# Side-chain replacements in a minibinder against a DUF2630 family protein

Target, a DUF2630 family protein from Actinomycetota: MTTQEIHTEIERASERRTELYRLLSEGHNPETAAELSELNARLDELWNEHRALRARMRFGDPEAIVKRARLEERLERAA

Starting binder, 68 residues: SEEEDEDEAEREDRELAELQIRILRKQKELIRESGSEFMAEGYQQTVREFRSYFGDSPEAVELLRRVL

Backbone model:
Amino acid sequence: MTTQEIHTEIERASERRTELYRLLSEGHNPETAAELSELNARLDELWNEHRALRARMRFGDPEAIVKRARLEERLERAA
Amino acid sequence: SEEEDEDEAEREDRELAELQIRILRKQKELIRESGSEFMAEGYQQTVREFRSYFGDSPEAVELLRRVL
Repeated sequence: MTTQEIHTEIERASERRTELYRLLSEGHNPETAAELSELNARLDELWNEHRALRARMRFGDPEAIVKRARLEERLERAA
Repeated sequence: SEEEDEDEAEREDRELAELQIRILRKQKELIRESGSEFMAEGYQQTVREFRSYFGDSPEAVELLRRVL
């Protein structure tokens, strides 16, 4: 997912979660409580995915970092 | 007004923080209307998510202070 897609999904899920809390305040509903639990799990996934993309923006792809380090090591050995 | 010298990651974090603040403001309005413990729980969950992601940077602390 792109960062913009993640932002859209976080906003949508957060708004839905807010509505579910409002519905639960009007009366308990097991189906509403179950959806709330699923949304919390979904939001955890979205936040984690955004953290991973943010790290790539700042520090680059972990595989690229390892590849660059190995390239530098080879250049040192050849010298 | 303008986003000078911010890198892409900082811009994305700012957009994310602003959307979370909009959610928090809506939740506060609903709490005032309902007084419900469920609405208060939803508010606290959103605050926890904000603090968990943004930490205690000066900008994040100020944004949250204005809502809380």

The site is helical and faces two binder helices. It runs from target Tyr21, Leu24 and Ser25, through a middle region around Ser14, Arg17 and Trp47, to a basic patch formed by Arg51, Arg54 and Arg58.

All structures and binding changes come from a model's predictions for each variant, not from measurement. Each round makes replacements in the parent sequence, the best binder so far.

## Around target Trp47

Round 1 changes tyrosine 53 to phenylalanine, and predicted affinity is essentially unchanged. The ring loses its hydrogen bond to target His50 but still lies against Trp47, Arg51 and Arg54, suggesting that the hydroxyl is dispensable. The parent sequence is kept.

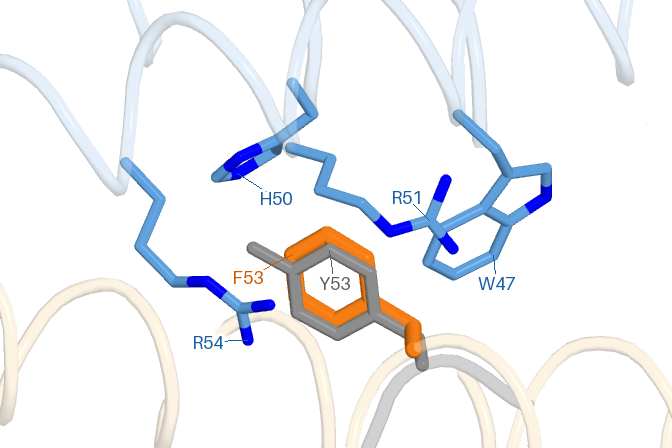
Tyrosine 53 (gray) to phenylalanine (orange), with target Trp47, His50, Arg51 and Arg54 (blue). Only one of the repeated predictions is pictured each time, with dashes for its possible hydrogen bonds; the text follows the consensus of the predictions, so the two can differ.

Round 2 combines threonine 46 to leucine, serine 52 to glutamate and tyrosine 53 to tryptophan, and is computed to be strongly unfavorable. In the parent, Thr46 grazes target Arg17, Ser52 hydrogen-bonds to target Arg51, and Tyr53 rests on target Trp47. The variant cannot be placed reliably, so contacts cannot identify the cause.

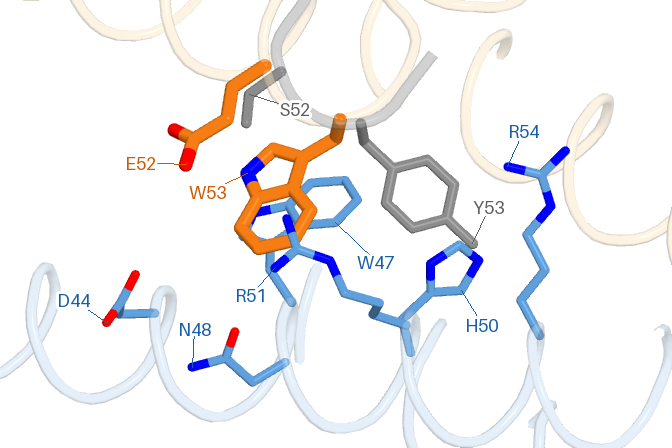
Tyrosine 53 to tryptophan and serine 52 to glutamate, near target Trp47, His50, Arg51 and Arg54.

With leucine 16 to tryptophan, phenylalanine 38 to isoleucine and tyrosine 53 to glutamate, the round 3 variant is predicted to bind more weakly. Trp16 keeps the leucine's partners, Ile38 adds target Tyr21, and Glu53 forms salt bridges with target Arg51 and Arg54. The binder shifts, however, perhaps to accommodate the bulkier residue 16.

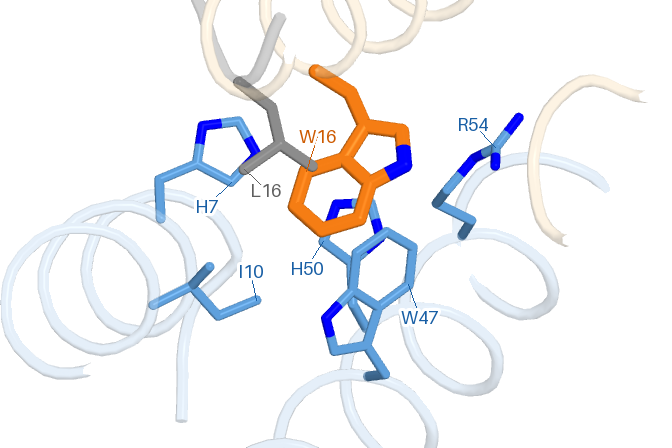
Leucine 16 to tryptophan, among target His7, Ile10, Trp47 and His50.

Round 4 changes glutamate 41 to arginine, glutamine 45 to methionine and glutamate 49 to glutamine; predicted affinity falls sharply. Residue 41 largely withdraws from target Tyr21, and residue 45 remains peripheral. Gln49 hydrogen-bonds to target Arg17 and Asp44 but forfeits the Arg17 salt bridge, which may outweigh any relief of repulsion from Asp44.

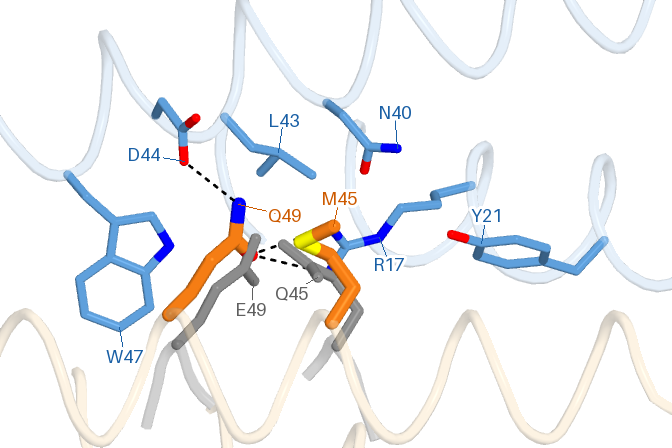
Glutamate 49 to glutamine and glutamine 45 to methionine, near target Arg17, Tyr21 and Asp44.

In round 5, aspartate 13 to glutamate, leucine 19 to isoleucine and tyrosine 53 to leucine are together computed to be neutral. Glu13 preserves the salt bridge to target Arg54. Ile19 and Leu53 pack less extensively but retain target Glu11 and Trp47, respectively, and new hydrogen bonds to target Ser14 and Ser25 may compensate.

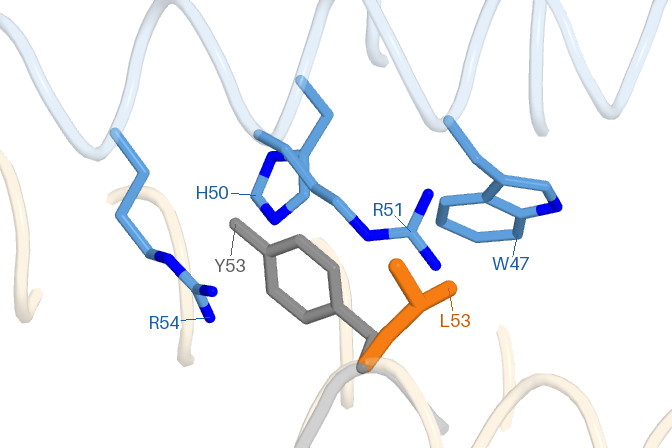
Tyrosine 53 to leucine, beside target Trp47, His50, Arg51 and Arg54.

## Target His7 and the neighboring basic patch

Round 6 brings aspartate 7 to glutamate, leucine 16 to tyrosine and methionine 39 to tyrosine, a set predicted to destabilize the complex. Binder residue 7 makes no lasting contact in either form. Tyr16 stays among target His7, Ile10, Trp47 and His50, while Tyr39 trades target Tyr21 for Thr18 and hydrogen-bonds to Arg22. Either ring may fit less well than the aliphatic chain it replaces.

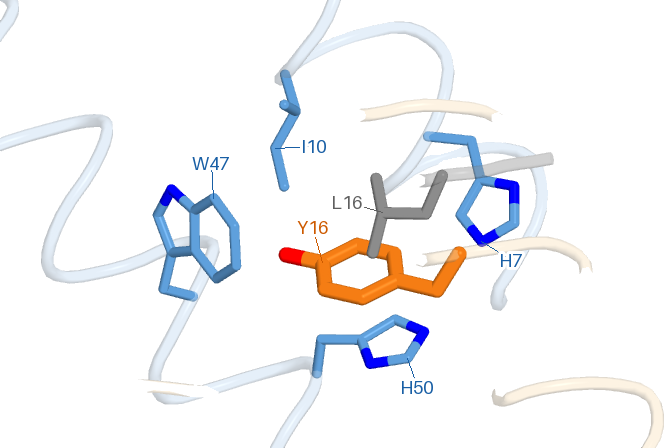
Leucine 16 to tyrosine, among target His7, Ile10, Trp47 and His50.

Shortening glutamate 12 to aspartate in round 7 leaves predicted affinity about level. The residue keeps target Thr3 and His7 while releasing Gln4 and Met57, so the latter contacts appear to matter little. The starting design remains the parent sequence.

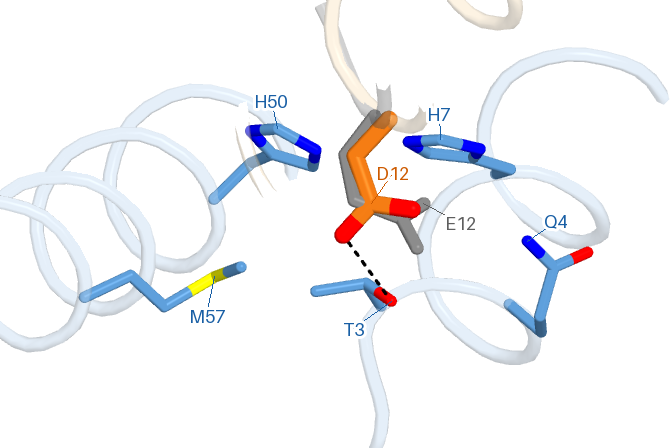
Glutamate 12 to aspartate, near target Thr3, Gln4, His7 and Met57.

Round 8, alanine 9 to glutamate, is predicted to stabilize the complex. Alanine rests against target Met57 and Arg58, whereas glutamate lies along Arg54 and Arg58 and forms a salt bridge with Arg58. Binder Glu12 also pairs with target Arg54. Charge complementarity is the likely benefit, and this variant becomes the parent sequence.

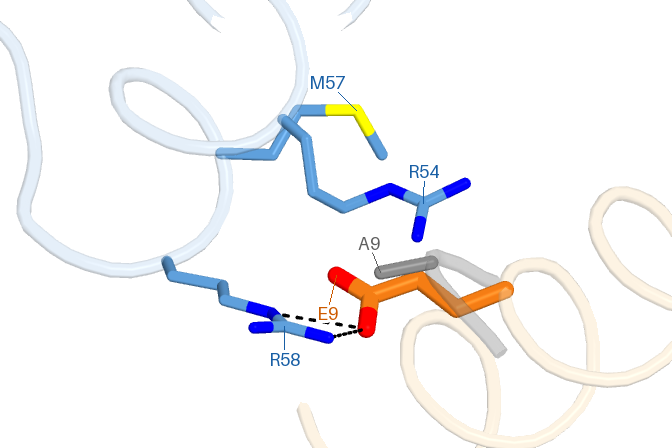
Alanine 9 to glutamate, beside target Arg54, Met57 and Arg58.

## Along the first binder helix

In round 9, isoleucine 23 to valine makes little predicted difference and is not retained. Valine loses target Glu15 but still meets Ser14, which seems sufficient for a small hydrophobic residue here.

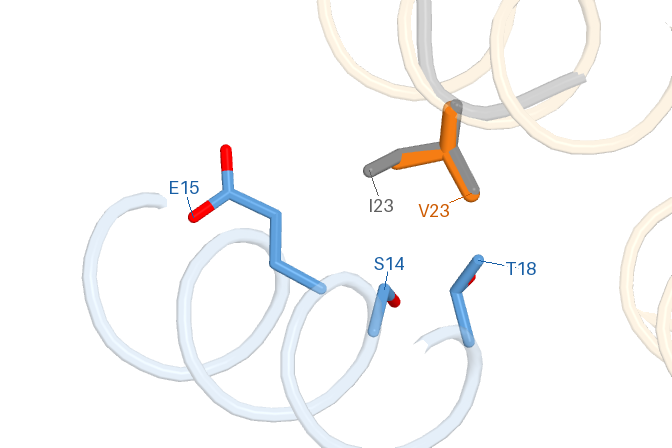
Isoleucine 23 to valine, opposite target Ser14, Glu15 and Thr18.

Round 10 changes glutamate 9 to aspartate, leucine 19 to asparagine and serine 52 to proline, and the variant is predicted to bind far more weakly. The shorter Asp9 pairs with target Arg54 instead of Arg58, Asn19 still meets target Glu11, and Pro52 loses the hydrogen bond to target Arg51. The binder also moves, and its Arg22 parts from target Glu11. Proline may distort the helix, although its effect is not isolated.

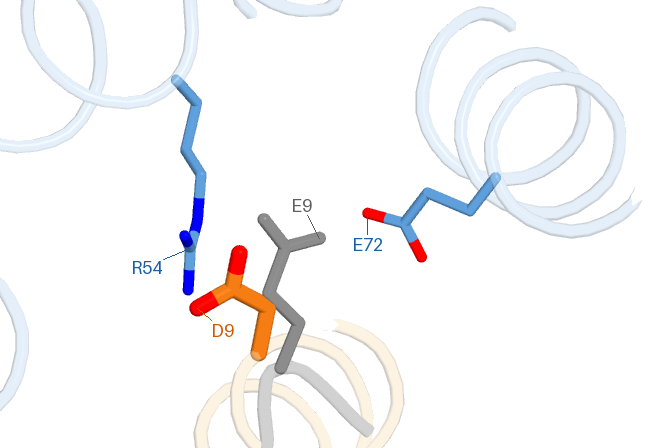
Glutamate 9 to aspartate, with target Arg54 and Glu72 and the old binder superimposed on the new pose.

Glutamate 12 to histidine, leucine 19 to phenylalanine and glutamine 20 to tyrosine are jointly computed to be unfavorable in round 11. Phe19 adds target Glu15, and Tyr20 hydrogen-bonds to target Ser14 and Trp47. These gains may not repay the salt bridges lost from binder residues 12 and 22 to target Arg54 and Glu11.

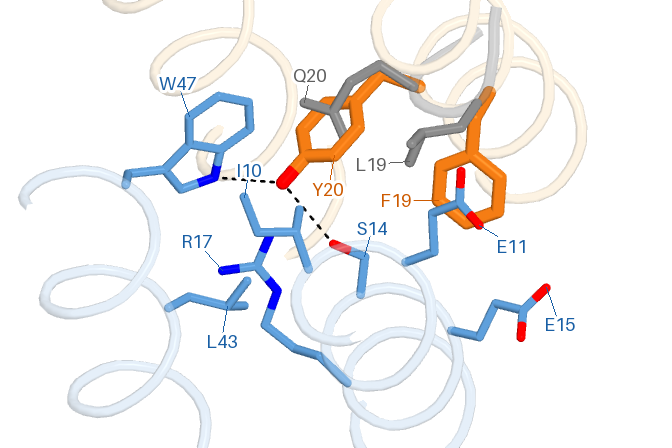
Glutamine 20 to tyrosine and leucine 19 to phenylalanine, near target Glu11, Ser14, Glu15 and Trp47.

Round 12 introduces glutamate 9 to tryptophan, isoleucine 23 to threonine and phenylalanine 38 to valine, and predicted affinity falls. Trp9 covers target Arg54, Met57 and Arg58 but cannot form a salt bridge, a plausible part of the cost. Thr23 only brushes target Ser14 and Thr18, while Val38 keeps target Leu24 and adds Tyr21 and Ser25.

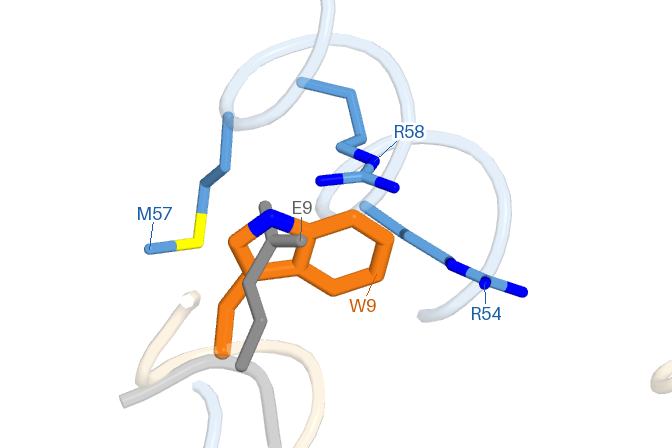
Glutamate 9 to tryptophan, beside target Arg54, Met57 and Arg58.

Isoleucine 23 to histidine, alone in round 13, is predicted to destabilize the complex greatly. Histidine keeps contact with target Ser14 and Glu15 and adds hydrogen bonds to Thr18 and the Ser14 backbone, but binder Arg22 loses its salt bridge to target Glu11. A polar ring seems ill suited to a space that accepts isoleucine or valine.

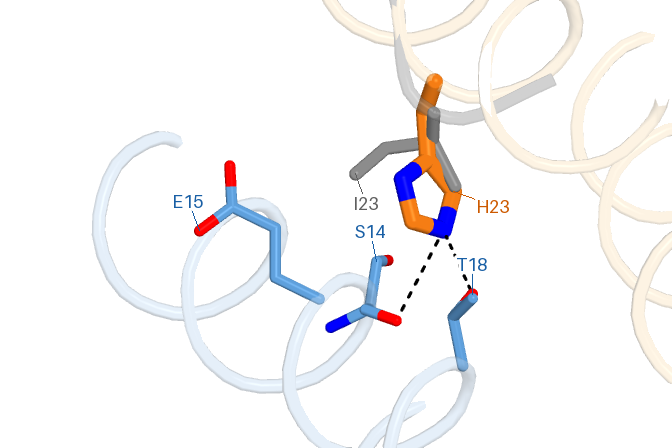
Isoleucine 23 to histidine, opposite target Ser14, Glu15 and Thr18.

## The two ends of the site

Round 14 changes methionine 39 to leucine, with no appreciable change in predicted binding. Both side chains rest on target Tyr21 and Arg22, as expected for hydrophobic residues of similar size. The parent sequence keeps methionine.

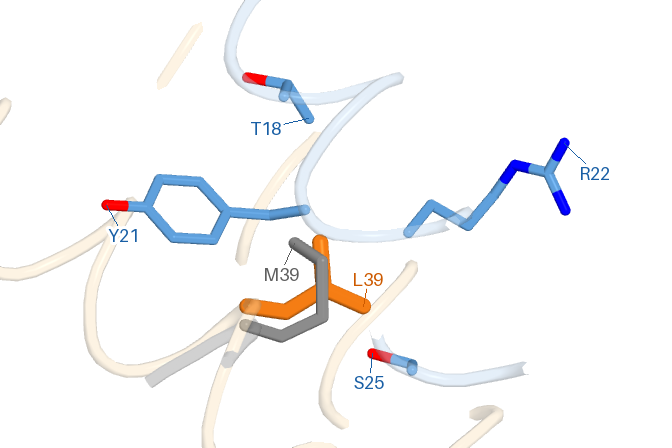
Methionine 39 to leucine, beside target Tyr21 and Arg22.

With glutamate 9 to asparagine in round 15, predicted affinity falls. The shorter, neutral amide hydrogen-bonds to target Arg54 but no longer reaches Arg58. This single replacement supports the inference that the Arg58 salt bridge matters.

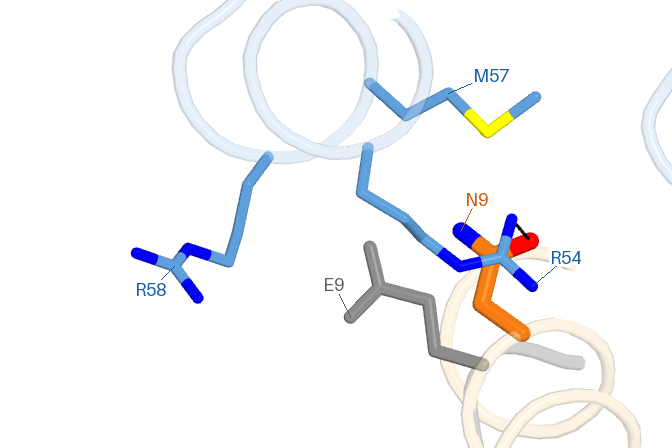
Glutamate 9 to asparagine, near target Arg54, Met57 and Arg58.

Round 16 combines glutamate 9 to glutamine, glutamine 20 to valine and glutamate 49 to glutamine, and is computed to be unfavorable. Val20 maintains contact with target Trp47. Gln9 moves to target Met57 and Gln49 hydrogen-bonds to target Asp44 and Trp47, but the salt bridges to target Arg58 and Arg17 disappear. Glutamate's length without its charge appears insufficient at one or both positions.

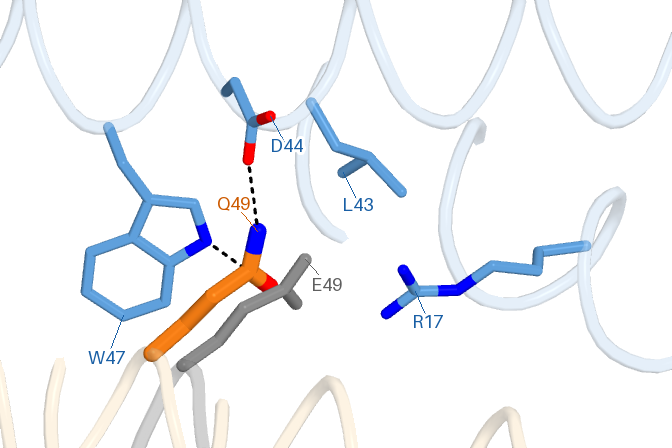
Glutamate 49 to glutamine, among target Arg17, Leu43, Asp44 and Trp47.

Round 17 changes leucine 19 to isoleucine, methionine 39 to leucine and glycine 42 to alanine, and the variant is predicted to bind more tightly. Ile19 touches target His7 as well as Glu11, and Leu39 keeps target Tyr21 and Arg22. Ala42 sets a methyl group against target Tyr21, which glycine scarcely reaches, and binder Gln45 and Thr46 gain hydrogen bonds to target Arg17. Leu39 alone is neutral and alanine generally steadies helices, making Ala42 a plausible contributor, but its effect cannot be separated from the others. All three are retained.

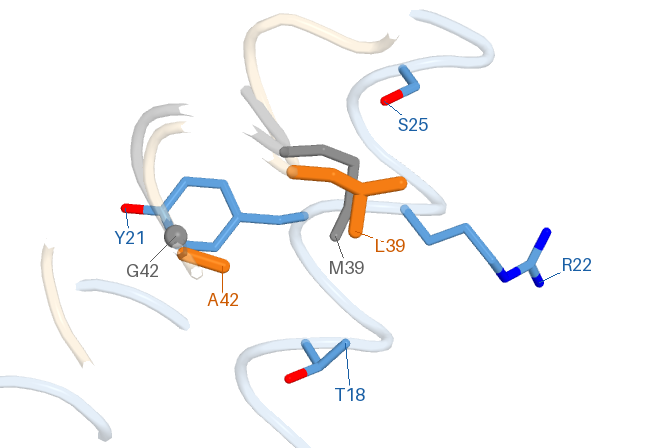
Methionine 39 to leucine and glycine 42 to alanine, near target Thr18, Tyr21 and Arg22.

## The whole interface

The best design carries Glu9, Ile19, Leu39 and Ala42. Its interface is modelled with confidence, and it is predicted to bind far more tightly than the starting binder.

Best design: SEEEDEDEEEREDRELAEIQIRILRKQKELIRESGSEFLAEAYQQTVREFRSYFGDSPEAVELLRRVL

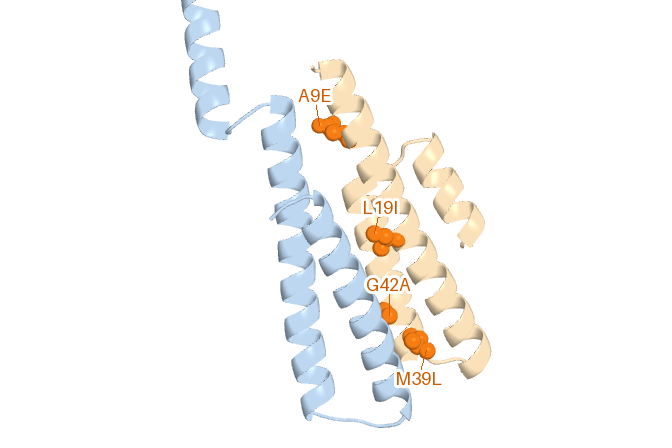
The final complex, with the target pale blue, the binder pale orange and side chains that differ from the start as orange spheres.

The predictions favor acidic binder residues opposite the target's arginines. The clearest case is Glu9, long enough to reach target Arg58; Glu12 and Asp13 pair with target Arg54, and Glu49 with target Arg17. Binder Arg22 supplies the reverse pairing with target Glu11.

They also favor modestly sized hydrophobic side chains on the binder: Leu16 among target His7, Ile10, Trp47 and His50; isoleucine or leucine at 19; isoleucine or valine at 23; and Ala42, with leucine or methionine at 39, against target Tyr21. Tyrosine or phenylalanine at 53 covers target Trp47.

The clearest things to avoid are histidine at 23 and asparagine at 9. Combined replacements also argue, less directly, against large rings at 16, a neutral residue at 49, proline at 52 and tryptophan at 53, and against trading salt bridges for extra hydrogen bonds.